Engineer: A tryptophan on a strand sits beside the helices that form most of this site. It belongs to our target, a RelE/ParE family toxin from a type II toxin-antitoxin system in Bacillales.

The target sequence is: MRFIWLDTTKEAFENIKSDHFSYNETIEYKLTLLERIEKKIITVGTSTRADKLEWKGSHKVQVDQFIIYYSFSDDKQTCFIEYFKHSRQHY

The starting minibinder, 72 residues long, is: NSAEAKRQLIAALRRVNRAVREAGEGSPEAQALLRIAEPYLLYLIENPVVSQSAVESLERALERFEREQAAQ

Analyst: The structures and binding effects we discuss all come from computation rather than measurement. Each mutant is compared with the parent sequence, meaning the best design so far, and a mutation is carried forward only if it improves on that parent.

Engineer: In the binder's first helix, Ile10 rests against the target's Leu31 and Glu35. What does Ile10 to Tyr do?

Analyst: Predicted affinity increases, and Tyr10 joins the parent sequence. The ring lies against the target's Glu35 and Glu38 and hydrogen bonds to Glu38. The binder also shifts, so its Arg14 loses a salt bridge to target Glu28 while its Asn17 reaches that residue's backbone. The tyrosine's hydrogen bond probably helps, though the rearrangement may contribute too.

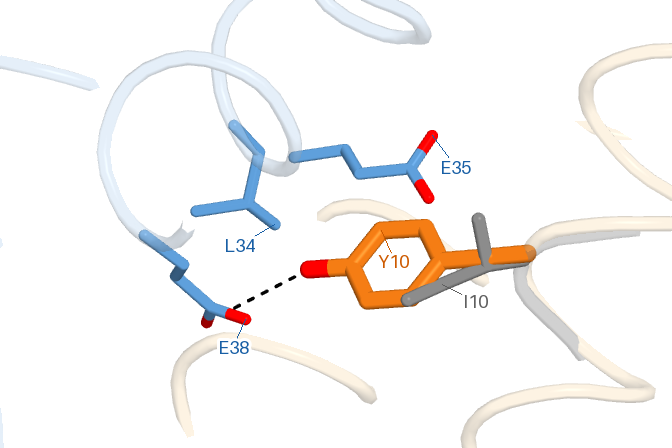
Ile10 to Tyr near target Leu34, Glu35 and Glu38, with the old binder laid onto the new pose, the old side chain gray, the new one orange and target residues blue. Each close-up shows one of several predicted models, with close polar atoms joined by dashes; the discussion ignores those that don't recur across predictions.

Engineer: With Tyr10 touching those two target glutamates, what about Tyr10 to His?

Analyst: Predicted affinity decreases sharply. Histidine touches the target's Leu34 and Glu35 and hydrogen bonds to Glu35, but contact with Glu38 is gone. The smaller ring seems unable to span the same patch.

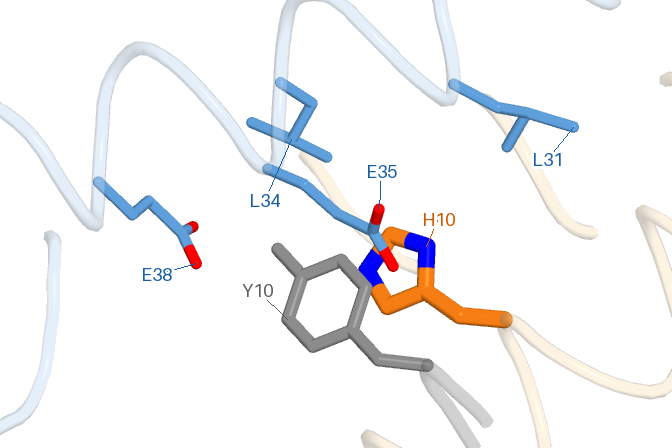
Tyr10 to His, with target Leu31, Leu34, Glu35 and Glu38.

Engineer: Leu44, in the binder's second helix, leans on the target's Leu34. How does Leu44 to Met fare?

Analyst: It underperforms in silico. Methionine meets the same leucine, and elsewhere binder Leu41 gains contacts while binder Asn17 leaves target Leu31. These changes offer no clear explanation.

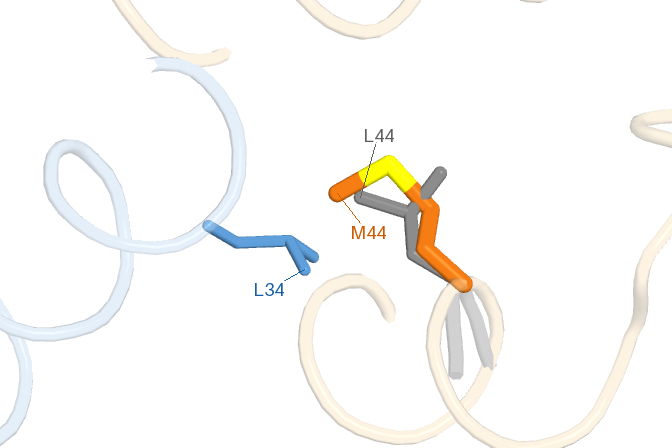
Leu44 to Met beside target Leu34.

Engineer: Asn17 in the binder's first helix hydrogen bonds to the backbone of target Glu28 and touches target Leu31. What happens with Asn17 to Tyr?

Analyst: The mutation is predicted to impair binding severely, and no reliable bound arrangement emerges. A small amide can approach the target's backbone closely, where a bulky ring probably lacks room.

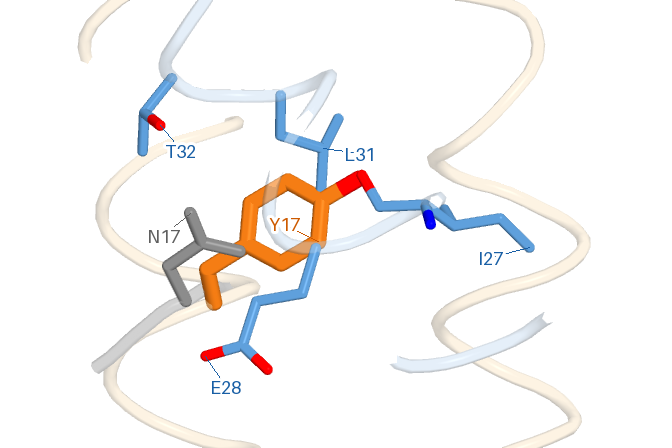
Asn17 to Tyr, overlaid on the parent's pose, with target Ile27, Glu28, Leu31 and Thr32.

Engineer: One turn earlier, binder Leu13 also sits against the target's Leu31. What about Leu13 to Tyr?

Analyst: That is expected to reduce affinity greatly. The mutant cannot be placed on the target with any certainty. A snug fit between two leucines may not accommodate a longer, flat side chain with a polar tip.

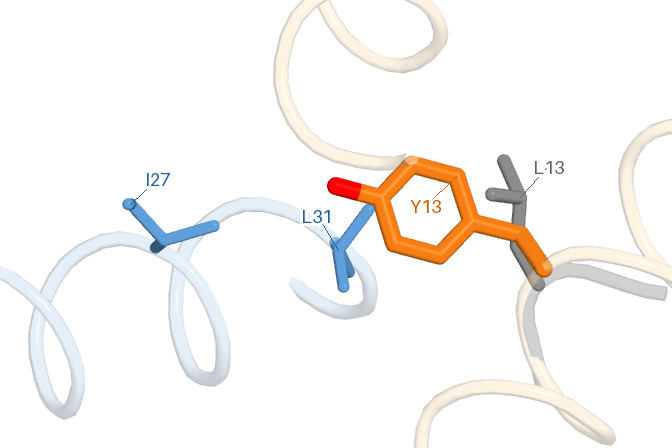
Leu13 to Tyr, overlaid on the parent's pose, with target Ile27 and Leu31.

Engineer: And Leu13 to Lys, at that same contact with target Leu31?

Analyst: It is predicted to be very harmful, again without a dependable pose. Burying a charge against leucine is generally costly. Together, the two mutants suggest that this position needs a compact, nonpolar side chain.

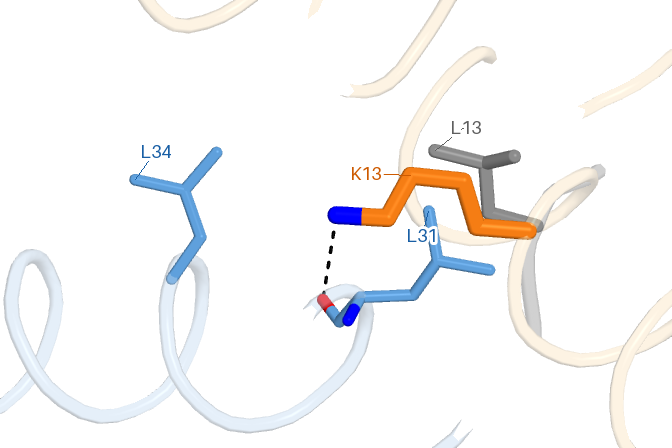
Leu13 to Lys, with target Leu31 and Leu34.

Engineer: Leu41 in the binder's second helix nestles against the target's Lys30 and Leu31. What does Leu41 to Asp give?

Analyst: A large decrease in predicted affinity, and the docking is left uncertain. Although aspartate could in principle pair with lysine, the leucine probably uses the lysine's hydrocarbon stem as a greasy surface, which a short, charged group would cover poorly.

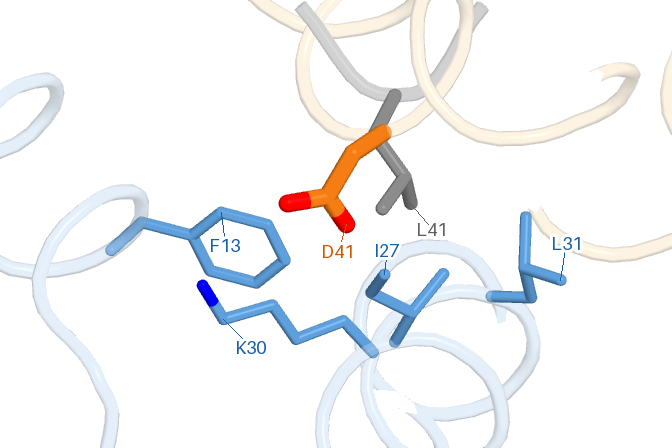
Leu41 to Asp, overlaid on the parent's pose, with target Phe13, Ile27, Lys30 and Leu31.

Engineer: Further along that helix, binder Ile45 touches the target's tryptophan, Trp5, along with its Lys10, Phe13 and Leu34. How does Ile45 to Gln compare?

Analyst: It underperforms badly in silico, with no trustworthy complex to inspect. Those target residues form a largely hydrophobic pocket, where an amide would likely shed its water without finding replacement hydrogen bonds.

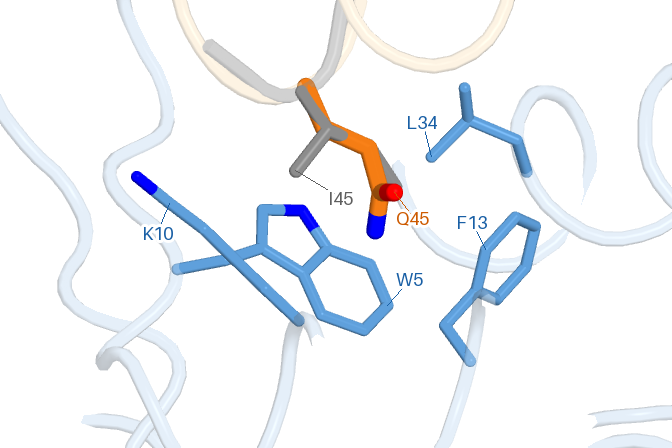
Ile45 to Gln among target Trp5, Lys10, Phe13 and Leu34.

Engineer: Lys6, early in the binder's first helix, forms a salt bridge with target Glu38. What follows from Lys6 to Tyr?

Analyst: Predicted affinity decreases steeply, and the binder's placement becomes unclear. Tyrosine has no positive charge to offer the glutamate, which is the likely cause.

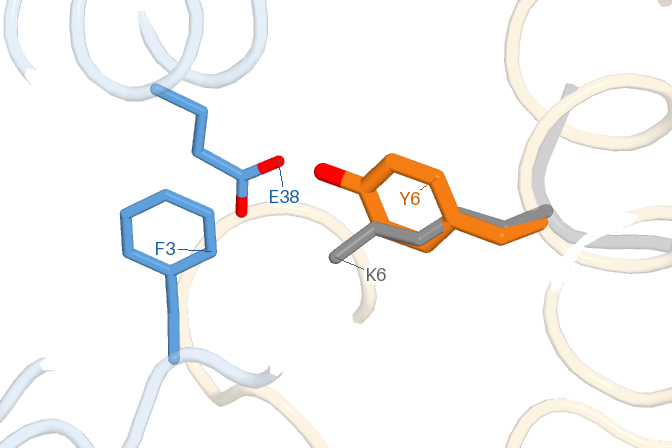
Lys6 to Tyr, overlaid on the parent's pose, with target Phe3 and Glu38.

Engineer: Pro48, in a binder loop, lies against Arg2 and Ile4 on the target's strand. What about Pro48 to Trp?

Analyst: It is predicted to impair binding greatly. No convincing pose results, so I can only infer that the indole is too large for this spot, or that the loop depends on proline's rigidity.

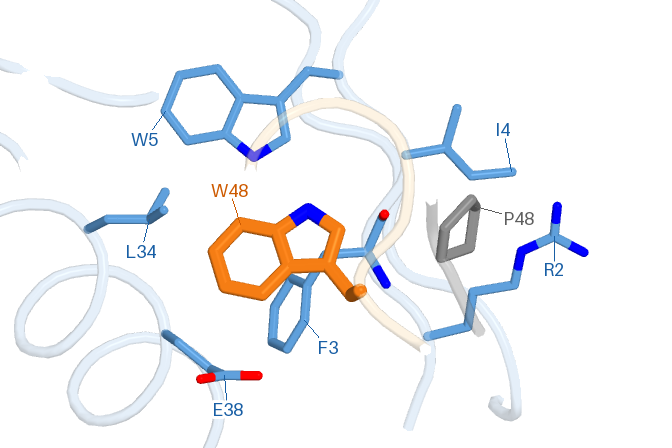
Pro48 to Trp, with target Arg2, Phe3, Ile4, Trp5, Leu34 and Glu38.

Engineer: Ala37 in the binder's second helix touches target Leu31. What is the effect of Ala37 to Gly?

Analyst: The mutation is predicted to be harmful. Glycine makes no consistent contact with the target, and the binder's Leu34 and Glu38 lose their packing against target Glu28 and Tyr23, respectively. Removing the methyl group probably leaves a gap, and glycine may also loosen the helix.

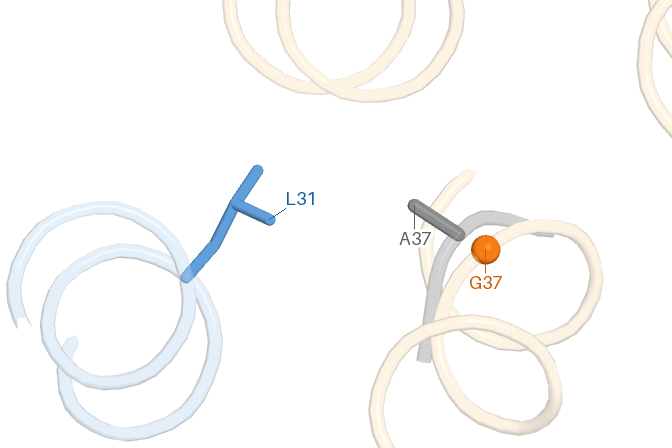
Ala37 to Gly beside target Leu31.

Engineer: Arg21 in the binder's first helix makes a salt bridge to target Glu28. How does Arg21 to Met do?

Analyst: It is expected to reduce affinity. Methionine settles against target Asn24 and the pose moves. Binder Arg14 takes over the pairing with Glu28, but binder Tyr10 loses its hydrogen bond to target Glu38. Arg21 may therefore help hold the helix where the tyrosine fits well.

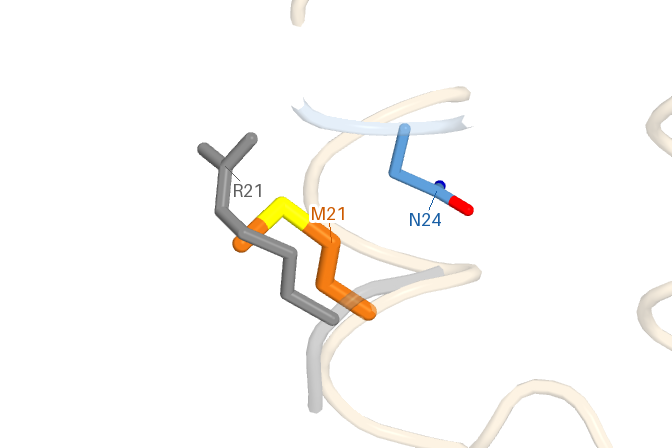
Arg21 to Met near target Asn24, with the old binder laid onto the new pose.

Engineer: Binder Tyr10 covers target Glu35 and Glu38 and hydrogen bonds to the latter. What about Tyr10 to Asn?

Analyst: Predicted affinity decreases by a wide margin, and the bound geometry is unresolved. Like histidine, asparagine can form hydrogen bonds but is shorter, so tyrosine's reach and broad surface appear to matter.

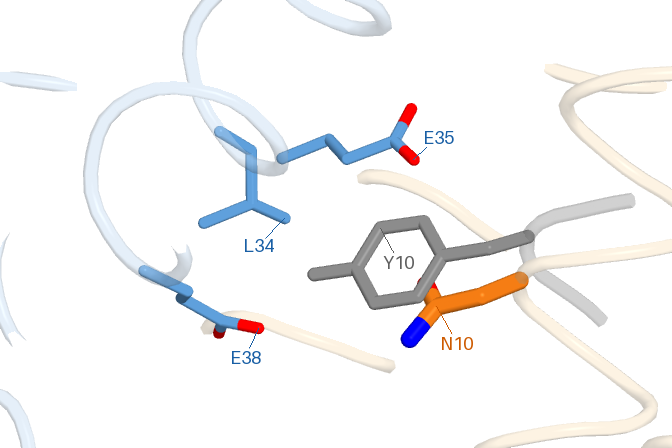
Tyr10 to Asn, with target Leu34, Glu35 and Glu38.

Engineer: Glu46 in the binder's second helix forms a salt bridge with target Lys10 and lies near target Glu14. What does Glu46 to Asn do?

Analyst: It is predicted to improve binding, so the parent sequence now carries Asn46 as well as Tyr10. Asparagine hydrogen bonds to target Lys10, and binder Leu41 picks up target Phe13. The neutral amide plausibly keeps a link to the lysine while removing repulsion from Glu14, a trade that can be worth a salt bridge.

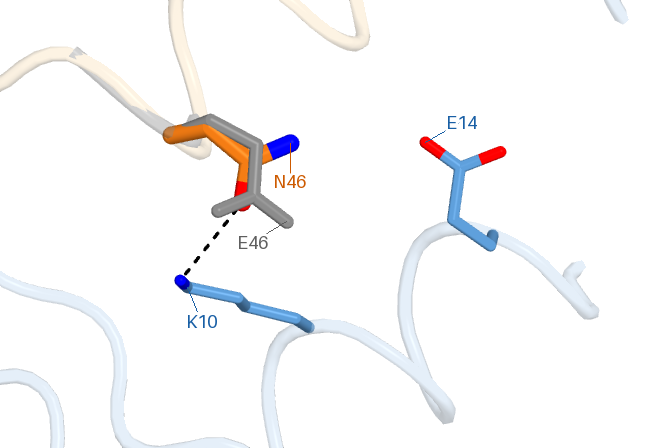
Glu46 to Asn, with target Lys10 and Glu14.

Engineer: Back in the binder's loop, where proline meets target Arg2 and Ile4, how does Pro48 to Ala fare?

Analyst: This mutant underperforms in silico. Alanine still touches Arg2 but no longer reaches Ile4. Taken with the tryptophan result, that suggests proline's compact, rigid ring suits the strand better than a smaller or much larger group.

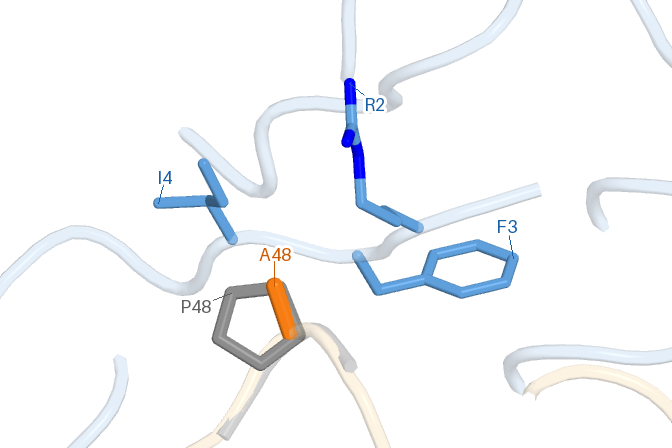
Pro48 to Ala, with target Arg2, Phe3 and Ile4.

Engineer: Binder Ala37 has its methyl group against target Leu31. What happens with Ala37 to Met?

Analyst: That is predicted to be strongly harmful. Methionine contacts target Ile27 instead, and binder Tyr10 loses both its packing and its hydrogen bond with target Glu38. The extra bulk seems to disturb the interface some distance away. With glycine also disfavored, the space looks sized for alanine.

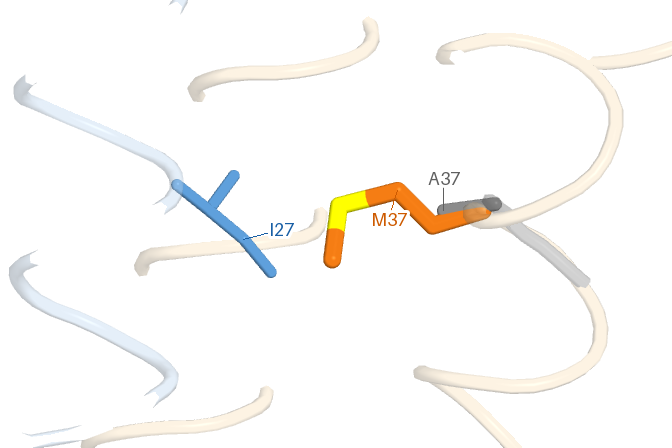
Ala37 to Met near target Ile27, with the old binder laid onto the new pose.

Engineer: What about Lys6 to Met, at the binder's salt bridge with target Glu38?

Analyst: It is expected to reduce affinity substantially. Methionine lies against target Arg2, binder Tyr10 loses its hydrogen bond to target Glu38, and binder Arg14 loses its salt bridge to target Glu35. Methionine resembles lysine in shape but is neutral, so this again points to a need for positive charge.

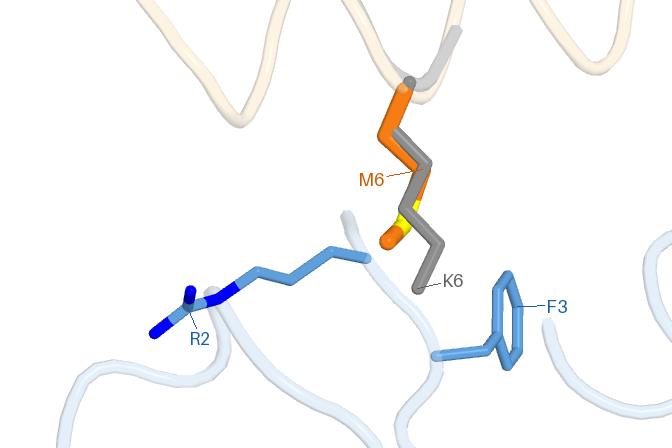
Lys6 to Met near target Arg2 and Phe3, with the old binder laid onto the new pose.

Engineer: Binder Leu41 now touches the target's Phe13, Lys30 and Leu31. What does Leu41 to Met give?

Analyst: Predicted affinity decreases markedly. Methionine keeps Lys30 and Leu31 but loses Phe13, and binder Tyr10 no longer rests on target Glu38. These modest changes only partly explain so large an effect. Since both aspartate and methionine fall short, leucine's branched shape may matter alongside its hydrophobicity.

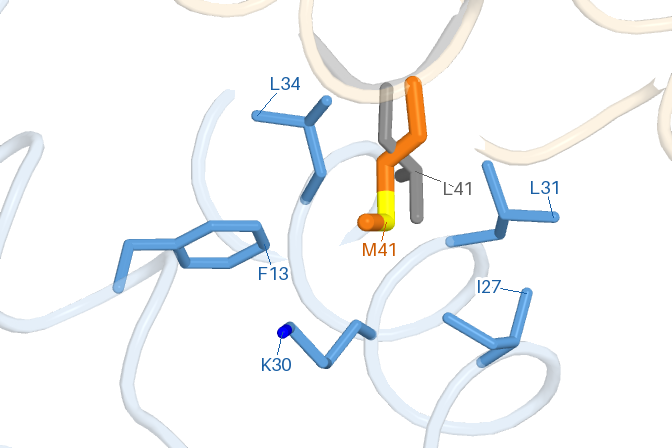
Leu41 to Met among target Phe13, Ile27, Lys30, Leu31 and Leu34.

Engineer: And Lys6 to Arg, where the binder's lysine pairs with target Glu38?

Analyst: It outperforms the parent sequence in silico and is kept. Arginine preserves the salt bridge, while binder Tyr10 gains contact with target Leu34 and binder Asn17 hydrogen bonds to target Thr32. The longer side chain may supply the charge while letting the first helix seat a little differently.

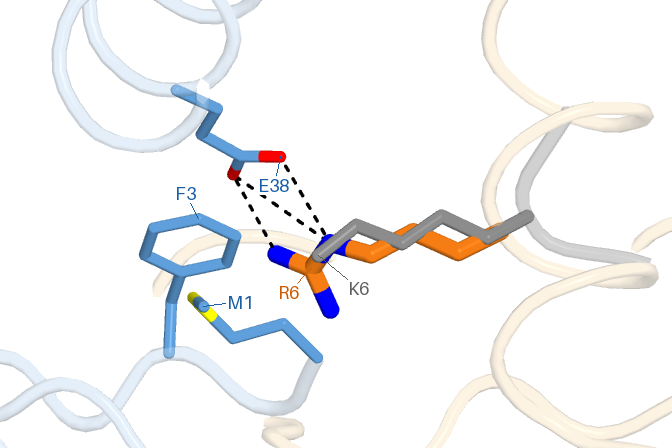
Lys6 to Arg, with target Met1, Phe3 and Glu38.

Engineer: Which design comes out best overall?

Analyst: The one combining Lys6 to Arg, Ile10 to Tyr and Glu46 to Asn. It far outperforms the starting design in silico, and its interface is modelled with confidence.

Its sequence is: NSAEARRQLYAALRRVNRAVREAGEGSPEAQALLRIAEPYLLYLINNPVVSQSAVESLERALERFEREQAAQ

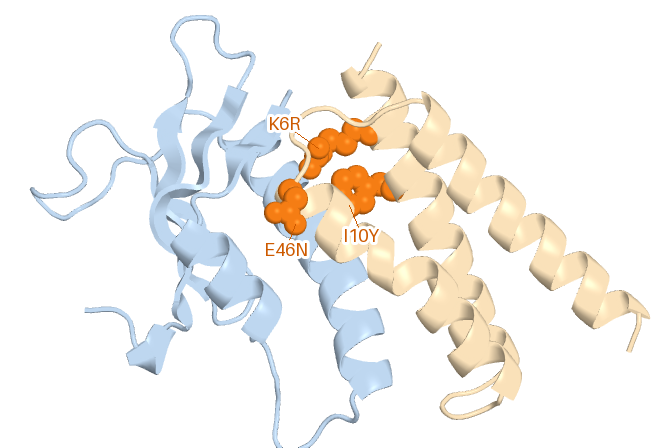
The whole final complex, with the target pale blue, the binder pale orange and the side chains that differ from the start as orange spheres.

Engineer: So what does this target want from a binder?

Analyst: The predictions favor a closely fitted hydrophobic center. The binder's Leu13, Ala37 and Leu41 gather around target Leu31, its Leu44 meets target Leu34, and its Ile45 sits by target Trp5 and Phe13. Binder Pro48 extends the contact onto the strand.

Around that center, they favor partners for the target's glutamates: a positive residue at binder position 6, preferably arginine, for Glu38, a tyrosine at 10 across Glu35 and Glu38, and an arginine at 21 for Glu28. Small neutral amides suit binder position 17, close to the target's backbone, and position 46, between target Lys10 and Glu14.

They argue against polar or charged groups in the center, extra bulk at binder positions 13, 17, 37 and 48, and trimming 10, 37 or 48. They also disfavor neutralizing 6 or 21, placing an acid beside target Glu14, and treating methionine as interchangeable with leucine at 41 or 44.